Interviewer: The target is a fibrinogen C-terminal domain-containing protein from Lophotrochozoa.

Target sequence: MENDGGGWTVIQRRMDGSQDFVLGWHYYAAGFGDLRREFWLGNRNLNFLTGLWPHELKITYAHYDAFSVGAEADKFPLTLGKYSGDAGDDMAYDNGMRFSTFEQDNDHYSGDCASALKGAWWHGYCTRANLNGLYLRGSYSGNWRGVFWAHWRGRRYSLRHTEMKIRRL

Starting minibinder: QEFDIDLSDKDLLKILKILEAEAKKQGKTTFTEADFDKAFAKWVKENGVDDEEDIEDYFLDFSEVFHELLEGGLAALEELIRELENQ

Predicted starting complex, target first:
Amino acid sequence: MENDGGGWTVIQRRMDGSQDFVLGWHYYAAGFGDLRREFWLGNRNLNFLTGLWPHELKITYAHYDAFSVGAEADKFPLTLGKYSGDAGDDMAYDNGMRFSTFEQDNDHYSGDCASALKGAWWHGYCTRANLNGLYLRGSYSGNWRGVFWAHWRGRRYSLRHTEMKIRRL
Amino acid sequence: QEFDIDLSDKDLLKILKILEAEAKKQGKTTFTEADFDKAFAKWVKENGVDDEEDIEDYFLDFSEVFHELLEGGLAALEELIRELENQ
């Protein structure tokens, strides 16, 4: 598949396991990693960019026609538009949720979703997408902790390559 | 439909019956995260599950059931209970 046209800004990438994603709130707020390899752009940067202009979101196997991240004071809430794609809409439930890390639990579960899945995300009663999970390189056993999109290859297959990217509308 | 989870059908059925009983008591036909979470927590307590890793494992399995039942409410819950009872 081609690069989906020009104008995309990559905001997250998994490709080789070189970057630890089990990090706290301040790292997810500020951003971390290597832009040429694995990274998270940072929720403050996402809030800034998506507050300037409307954006769409593309993940390798999914598209949303609107994407924004709210302010840190509101715990970086997610807003998503309409899904299209063949991989299943595994972020539909996450729409409107606050962001959580293992050290700042803002989910709708009495326990801690980000700790259980080893992945920071917009958790409610957890999520069906764990793109910030552990880099486990394909099929694995045990709890759902890998890099997954549930309807793409299941929860026990850790994706070797994935990107989240945004484009101004 | 069959779930890809390790939680046994017997234990799942127990949790679902807790959820059903509470929904009927309150006259509810739809569920929230809190409804599911309360049913799971009650099952944990009643069945003496005290290992944090076990609780996490069972919870992740149960959360998938939540996602499958969220839109269908009590009707979908009762159908799933019937399916599990008839196995």
């Amino acid at each position: 598949m081609e690069n989906d046209g020009g104008g995309w800004t990559v905001i997250q990438r998994r490709m080789d396991g070189s970057q630890d994603f089990v990090l706290g709130w301040h790292y997810y707020a500020a951003g971390f990693g290597d832009l040429r390899r694995e990274f998270w752009l940072g929720n403050r940067n996402l809030n800034f960019l998506t507050g300037l202009w409307p954006h769409e979101l593309k993940i390798t196997y999914a598209h949303y026609d609107a994407f924004s991240v709210g302010a840190e004071a509101d715990k970086f809430p997610l807003t998503l538009g309409k899904y299209s794609g063949d991989a299943g809409d595994d972020m539909a439930y996450d729409n409107g949720m606050r962001f959580s890390t293992f050290e700042q639990d803002n989910d709708h579960y009495s326990g801690d979703c980000a700790s259980a899945l080893k992945g920071a995300w917009w958790h409610g009663y957890c999520t069906r997408a764990n793109l910030n999970g552990l880099y486990l390189r394909g099929s694995y056993s045990g709890n759902w902790r890998g890099v997954f999109w549930a309807h793409w290859r299941g929860r026990r297959y850790s994706l070797r390559h994935t990107e989240m990217k945004i484009r101004r509308l | 439909q069959e779930f890809d989870i390790d939680l046994s059908d017997k234990d799942l059925l127990k949790i679902l019956k807790i959820l059903e009983a509470e929904a009927k008591k309150q006259g509810k036909t739809t569920f929230t995260e809190a409804d599911f979470d309360k049913a799971f927590a009650k099952w944990v307590k009643e069945n003496g599950v005290d290992d944090e890793e076990d609780i996490e494992d069972y919870f992740l399995d149960f959360s998938e059931v939540f996602h499958e039942l969220l839109e269908g409410g009590l009707a979908a819950l009762e159908e799933l209970i019937r399916e599990l009872e008839n196995q």

Designer: Every structure and change in binding here is computed, and none has been checked by measurement.

Interviewer: The first mutant is p.Asp37Met + p.Glu56Gln. The binder's Asp37 hydrogen-bonds to the target's Ser110 and Tyr125, while Glu56 forms a salt bridge with its Arg145. Tighter or looser?

Designer: Far looser, by prediction, with no reliable binding position. Methionine cannot reproduce aspartate's side-chain hydrogen bonds and glutamine has no charge, so either swap could be responsible.

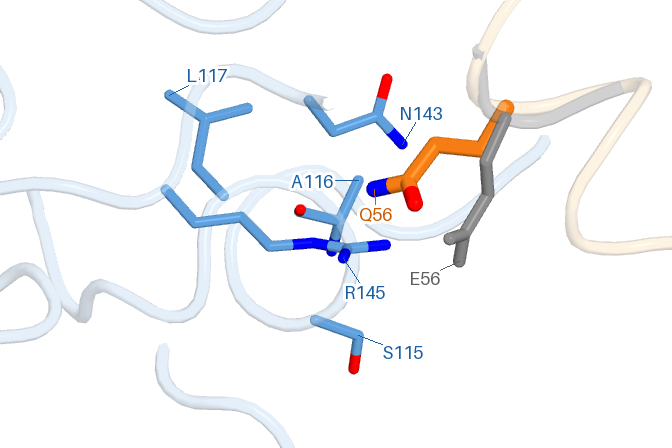
The p.Glu56Gln swap overlaid on the earlier pose near Ala116 and Arg145, with the old side chain gray, the new one orange and target residues blue. In every panel, a dashed line is a polar contact in that particular model; the text counts only contacts that most of the models share.

Interviewer: Back on the starting design, take p.Glu56Arg + p.Phe59Ile. Glu56 has that salt bridge, and Phe59 rests against the target's Tyr109, Tyr125 and Cys126. Does the binder attach better?

Designer: No, it is predicted to attach much less well, without a dependable fit. Arginine may repel Arg145, and isoleucine lacks a flat face for the tyrosines.

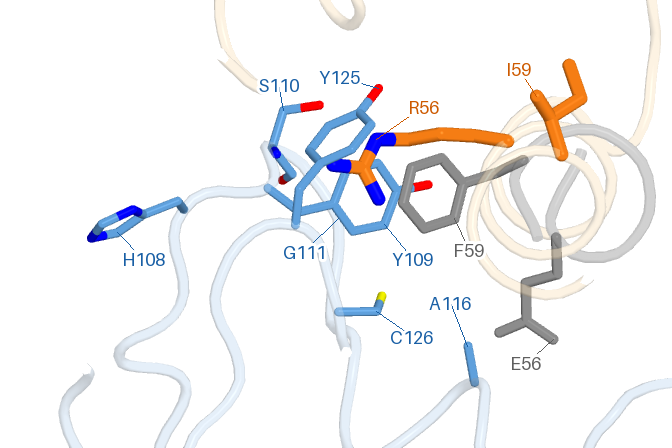
The p.Glu56Arg + p.Phe59Ile swaps overlaid on the earlier pose near target Tyr109, Ala116, Tyr125 and Cys126.

Interviewer: How does p.Phe59Ile + p.Phe66Asn affect binding strength? Both binder rings touch the target's Tyr125, and Phe66 also meets its Tyr93.

Designer: Predicted strength drops sharply, and no convincing complex emerges. Removing both rings probably leaves those tyrosines poorly covered.

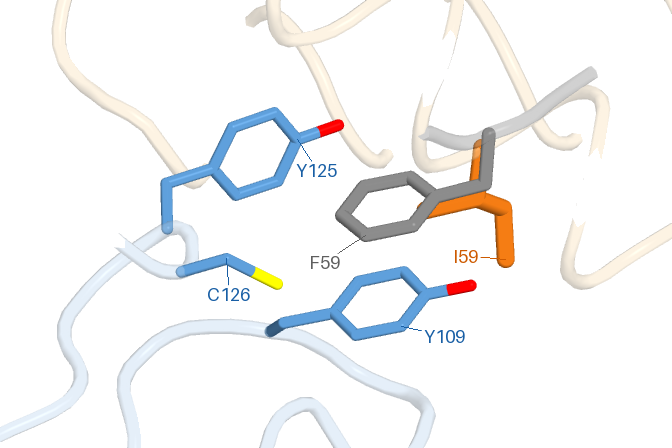
The p.Phe59Ile swap overlaid on the earlier pose beside target Tyr109, Tyr125 and Cys126.

Interviewer: The binder's Asp57 hydrogen-bonds to the target's Asn143, and Leu70 leans on its Tyr93. True or false: with p.Asp57Lys + p.Leu70Arg, it no longer binds as well.

Designer: True, predicted binding is far weaker and the placement uncertain. Both swaps bring positive charge toward an arginine-rich site, which may repel them.

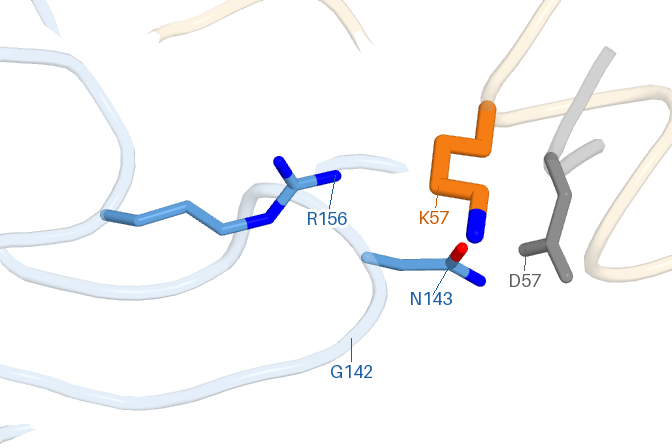
The p.Asp57Lys swap near target Gly142, Asn143 and Arg156.

Interviewer: Would p.Glu33Tyr + p.Leu60Ile be an upgrade? Glu33 hydrogen-bonds to the target's Tyr93 and His108, and Leu60 touches its Ala116, Leu117 and Asn143.

Designer: No, a predicted downgrade. Ile60 trades Asn143 for the target's Trp144. Tyr33 lies against the target's His108 and Tyr125 without the hydrogen bonds, and the binder's Phe66 and Leu70 lose Tyr93. Perhaps the bulky ring disturbs that edge.

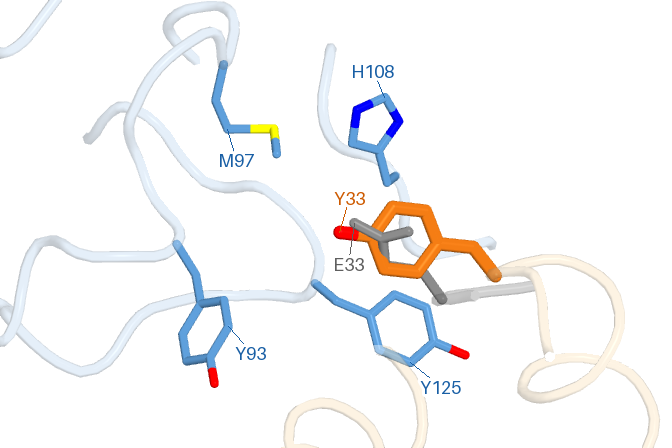
The p.Glu33Tyr swap among target Tyr93, His108 and Tyr125.

Interviewer: In p.Phe36Leu + p.Phe66Leu, both outgoing rings contact the target's Tyr125. Tighter or looser?

Designer: Much looser in the prediction, which finds no trustworthy arrangement. Leucine stays hydrophobic, but shrinking both side chains together may remove too much support.

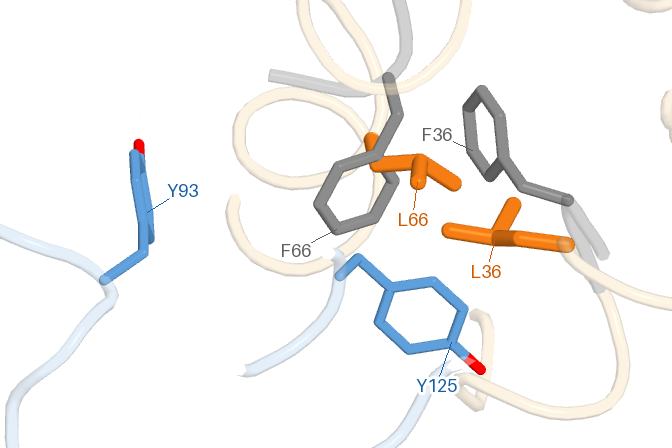
The p.Phe36Leu + p.Phe66Leu swaps beside target Tyr93 and Tyr125.

Interviewer: Does p.Ala41Gln + p.Glu56Asp attach better? Ala41, on the binder's second helix, has no steady contact. Glu56, on the third, meets the target's Ala116 and Arg145.

Designer: Yes, it is predicted to attach better, and both swaps carry forward. Gln41 reaches the target's Ser110 with a hydrogen bond. Asp56 gives up the salt bridge but keeps Ala116 and hydrogen-bonds to the target's Tyr109. Gripping that loop plausibly outweighs the loss.

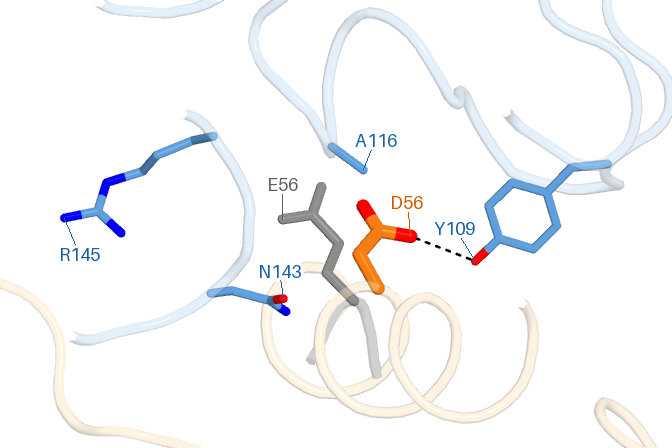
The p.Glu56Asp swap near target Tyr109, Ala116 and Arg145.

Interviewer: What is the impact of p.Glu33Arg + p.Phe40Leu? Glu33 still bonds to the target's Tyr93 and His108, while Phe40 grazes its Tyr109 and Tyr125.

Designer: Predicted binding strength decreases. Arg33 loses those hydrogen bonds, though its backbone bonds to Tyr125, and Leu40 only brushes Tyr109. The binder shifts, costing Asp37 and Gln41 hydrogen bonds to the target's Ser110, which may explain the decline.

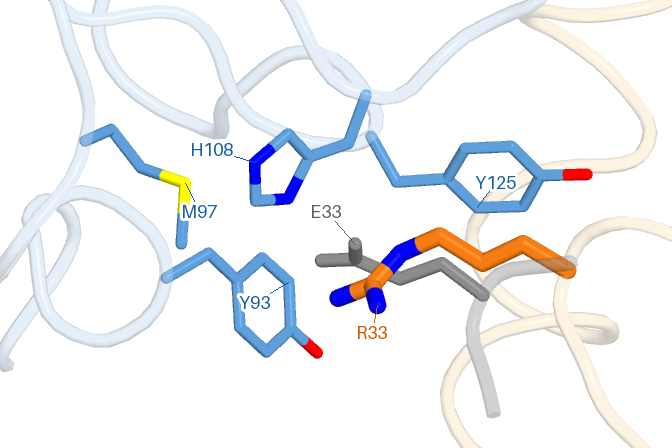
The p.Glu33Arg swap near target Tyr93, His108 and Tyr125.

Interviewer: Now p.Glu33Arg + p.Phe62Arg, replacing the same glutamate and a ring that skims the target's Tyr125. True or false: it falls short of the best design so far.

Designer: True, by a wide predicted margin, with no clear docking position. Arg33 recurs, so the steeper fall suggests Arg62 does harm, perhaps by putting charge among the binder's hydrophobic residues.

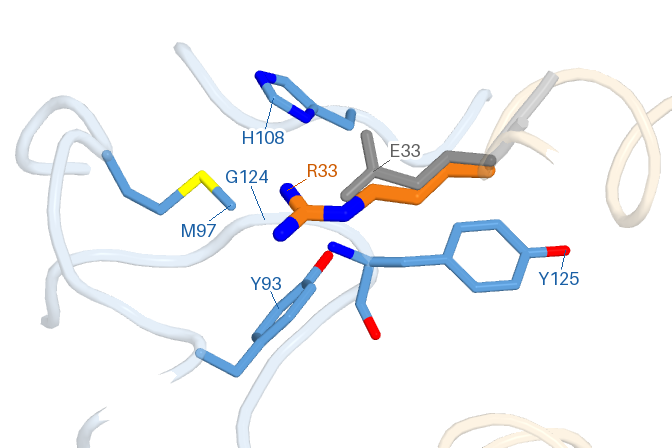
The p.Glu33Arg swap overlaid on the earlier pose near target Tyr93, His108 and Tyr125.

Interviewer: Suppose we make p.Gln1Leu + p.Phe36Ile. Gln1 hardly reaches the target's Ser141, and Phe36 sits against its Tyr125. An upgrade?

Designer: No, a computed downgrade. Neither new residue holds a contact, and the binder's Asp37 loses its hydrogen bonds to the target's Ser110 and Tyr125. Phe36 may help position that neighbor.

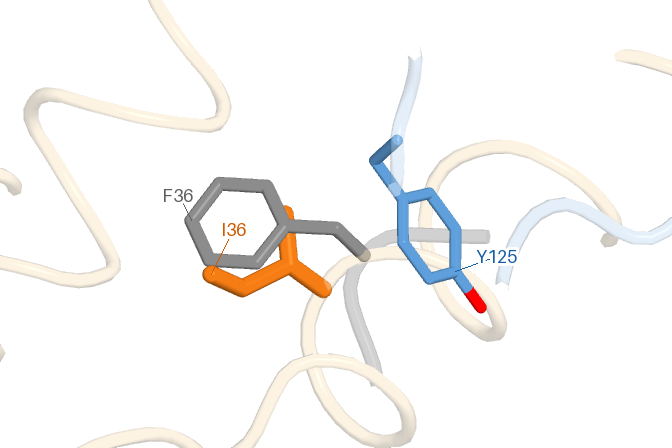
The p.Phe36Ile swap beside target Tyr125.

Interviewer: Tighter or looser with p.Glu33Gly + p.Phe66Leu? Glu33 bonds to the target's Tyr93 and His108, and Phe66 spans its Tyr93 and Tyr125.

Designer: Tighter, as modelled, and both are kept. Gly33 only grazes Tyr125, which Leu66 still contacts and the binder's Phe36 leaves. The binder's Ala34 backbone now bonds to Tyr125 in place of Asp37, and Ile5 meets the target's Trp144. Less bulk may let the helices reseat. Leu66 accompanied a large predicted loss earlier, so its context seems to matter.

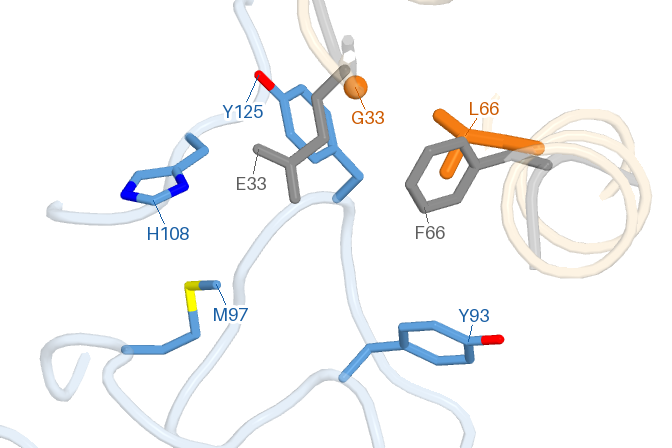
The p.Glu33Gly + p.Phe66Leu swaps near target Tyr93, His108 and Tyr125.

Interviewer: Does p.Gln1Leu + p.Glu68Arg attach better? Gln1 makes no lasting contact, and Glu68 forms a salt bridge with the target's Arg128.

Designer: No, predicted attachment is about as before, so neither is kept. Neither new residue engages the target. That bridge looks dispensable, perhaps because the binder's Glu64 also pairs with Arg128.

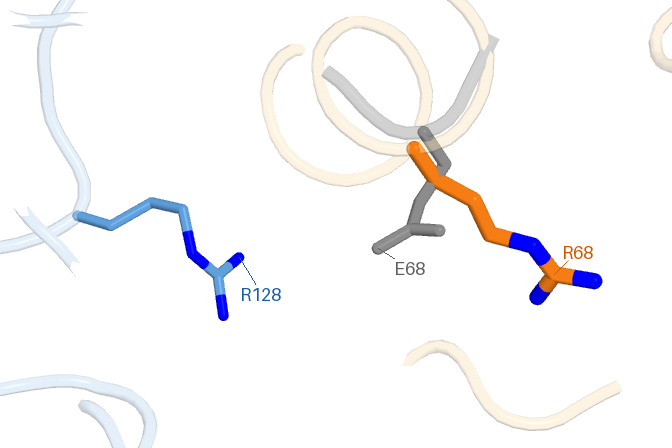
The p.Glu68Arg swap beside target Arg128.

Interviewer: And the effect of p.Leu60His + p.Glu68Asp? Glu68 has that bridge, and Leu60 nestles among the target's Ala116, Leu117, Cys126 and Trp144.

Designer: Predicted strength falls steeply. Asp68 keeps the bridge, and His60 even hydrogen-bonds to the Trp144 backbone. But the binder's Ile5 loses Trp144 and Glu64 loses its bridge to Arg128. A polar ring probably fits this hydrophobic patch poorly.

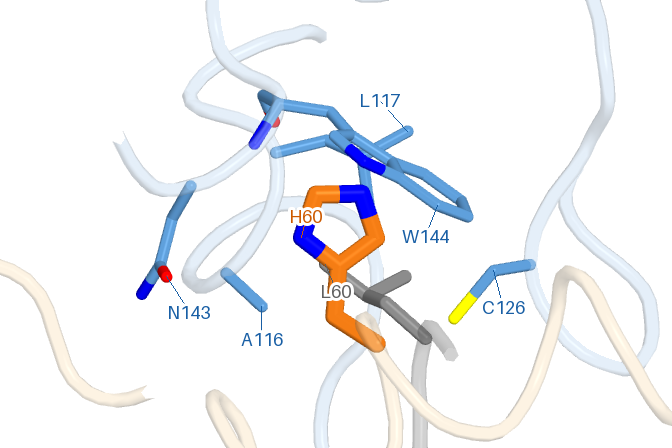
The p.Leu60His swap among target Ala116, Leu117, Cys126 and Trp144.

Interviewer: True or false: p.Glu52Lys + p.Leu60Val binds less well. Glu52 has no steady partner, and Leu60 occupies that same patch.

Designer: False, it is predicted to bind better, and both stay. Lys52 lightly touches the target's Gly111 and Asp112, and Val60 retains Leu117 and Trp144. The binder's Asp57 gains a salt bridge to the target's Arg145, and His67 engages its Tyr125 backbone and Thr127. Valine may allow closer seating, though lysine's charge could help too.

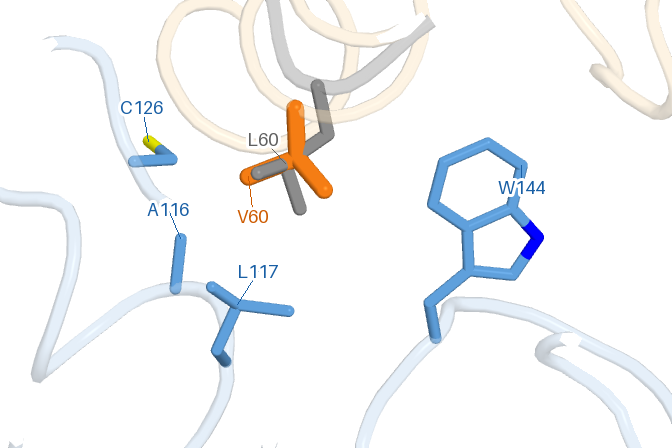
The p.Leu60Val swap among target Ala116, Leu117, Cys126 and Trp144.

Interviewer: Would p.Asp6Glu + p.Asn47Gln be an upgrade? Asp6 forms a salt bridge with the target's Arg156, and Asn47 has no regular contact.

Designer: More of a wash in the prediction, so neither is kept. Glu6 preserves the bridge and Gln47 stays uninvolved. Contacts gained and lost elsewhere apparently balance.

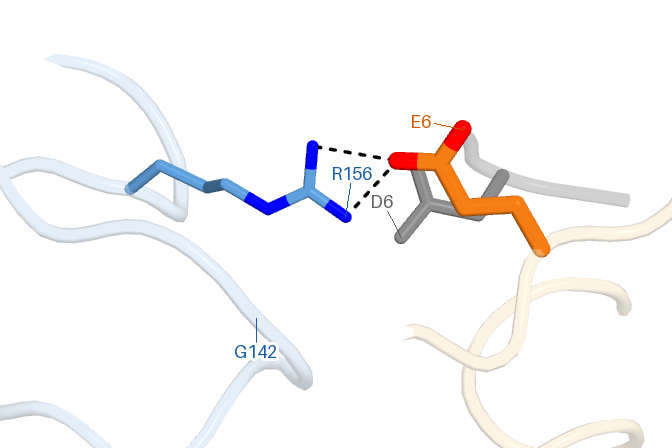
The p.Asp6Glu swap near target Gly142 and Arg156.

Interviewer: Which design comes out best?

Designer: The one carrying p.Glu33Gly + p.Ala41Gln + p.Glu52Lys + p.Glu56Asp + p.Leu60Val + p.Phe66Leu, predicted to bind far better than the start.

Final sequence: QEFDIDLSDKDLLKILKILEAEAKKQGKTTFTGADFDKAFQKWVKENGVDDKEDIDDYFVDFSEVLHELLEGGLAALEELIRELENQ

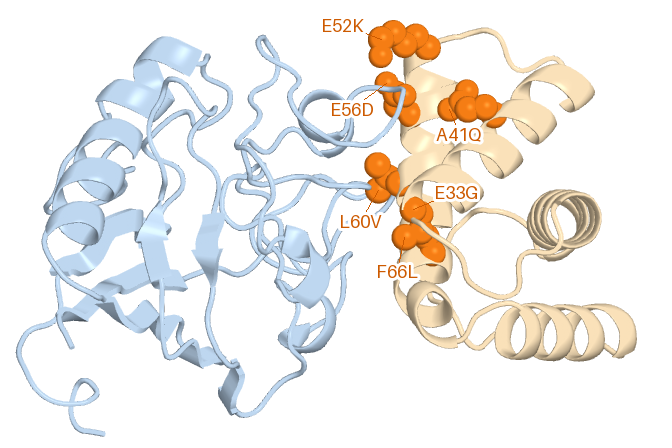
The final complex, with the target pale blue, the binder pale orange and changed side chains as orange spheres.

Interviewer: What does this target want from a binder?

Designer: The swaps came in pairs, so individual credit is uncertain. The predictions favor hydrophobic cover for the target's Tyr93, Tyr109 and Tyr125 from the binder's Phe59, Leu66 and Leu70, with His67 alongside. They favor minimal bulk at binder position 33 and a small hydrophobic residue at 60, facing the target's Leu117 and Trp144.

Around these, the binder's Asp37, Gln41 and Asp56 hydrogen-bond to the target's Tyr109–Ser110 loop, while Asp4, Asp6, Asp57 and Glu64 pair with its arginines. The predictions argue against mutants that lose the binder's rings at 36 or 59, put histidine at 60, or place positive charge at 33, 56, 57, 62 or 70, although the edge positions 52 and 68 accept it.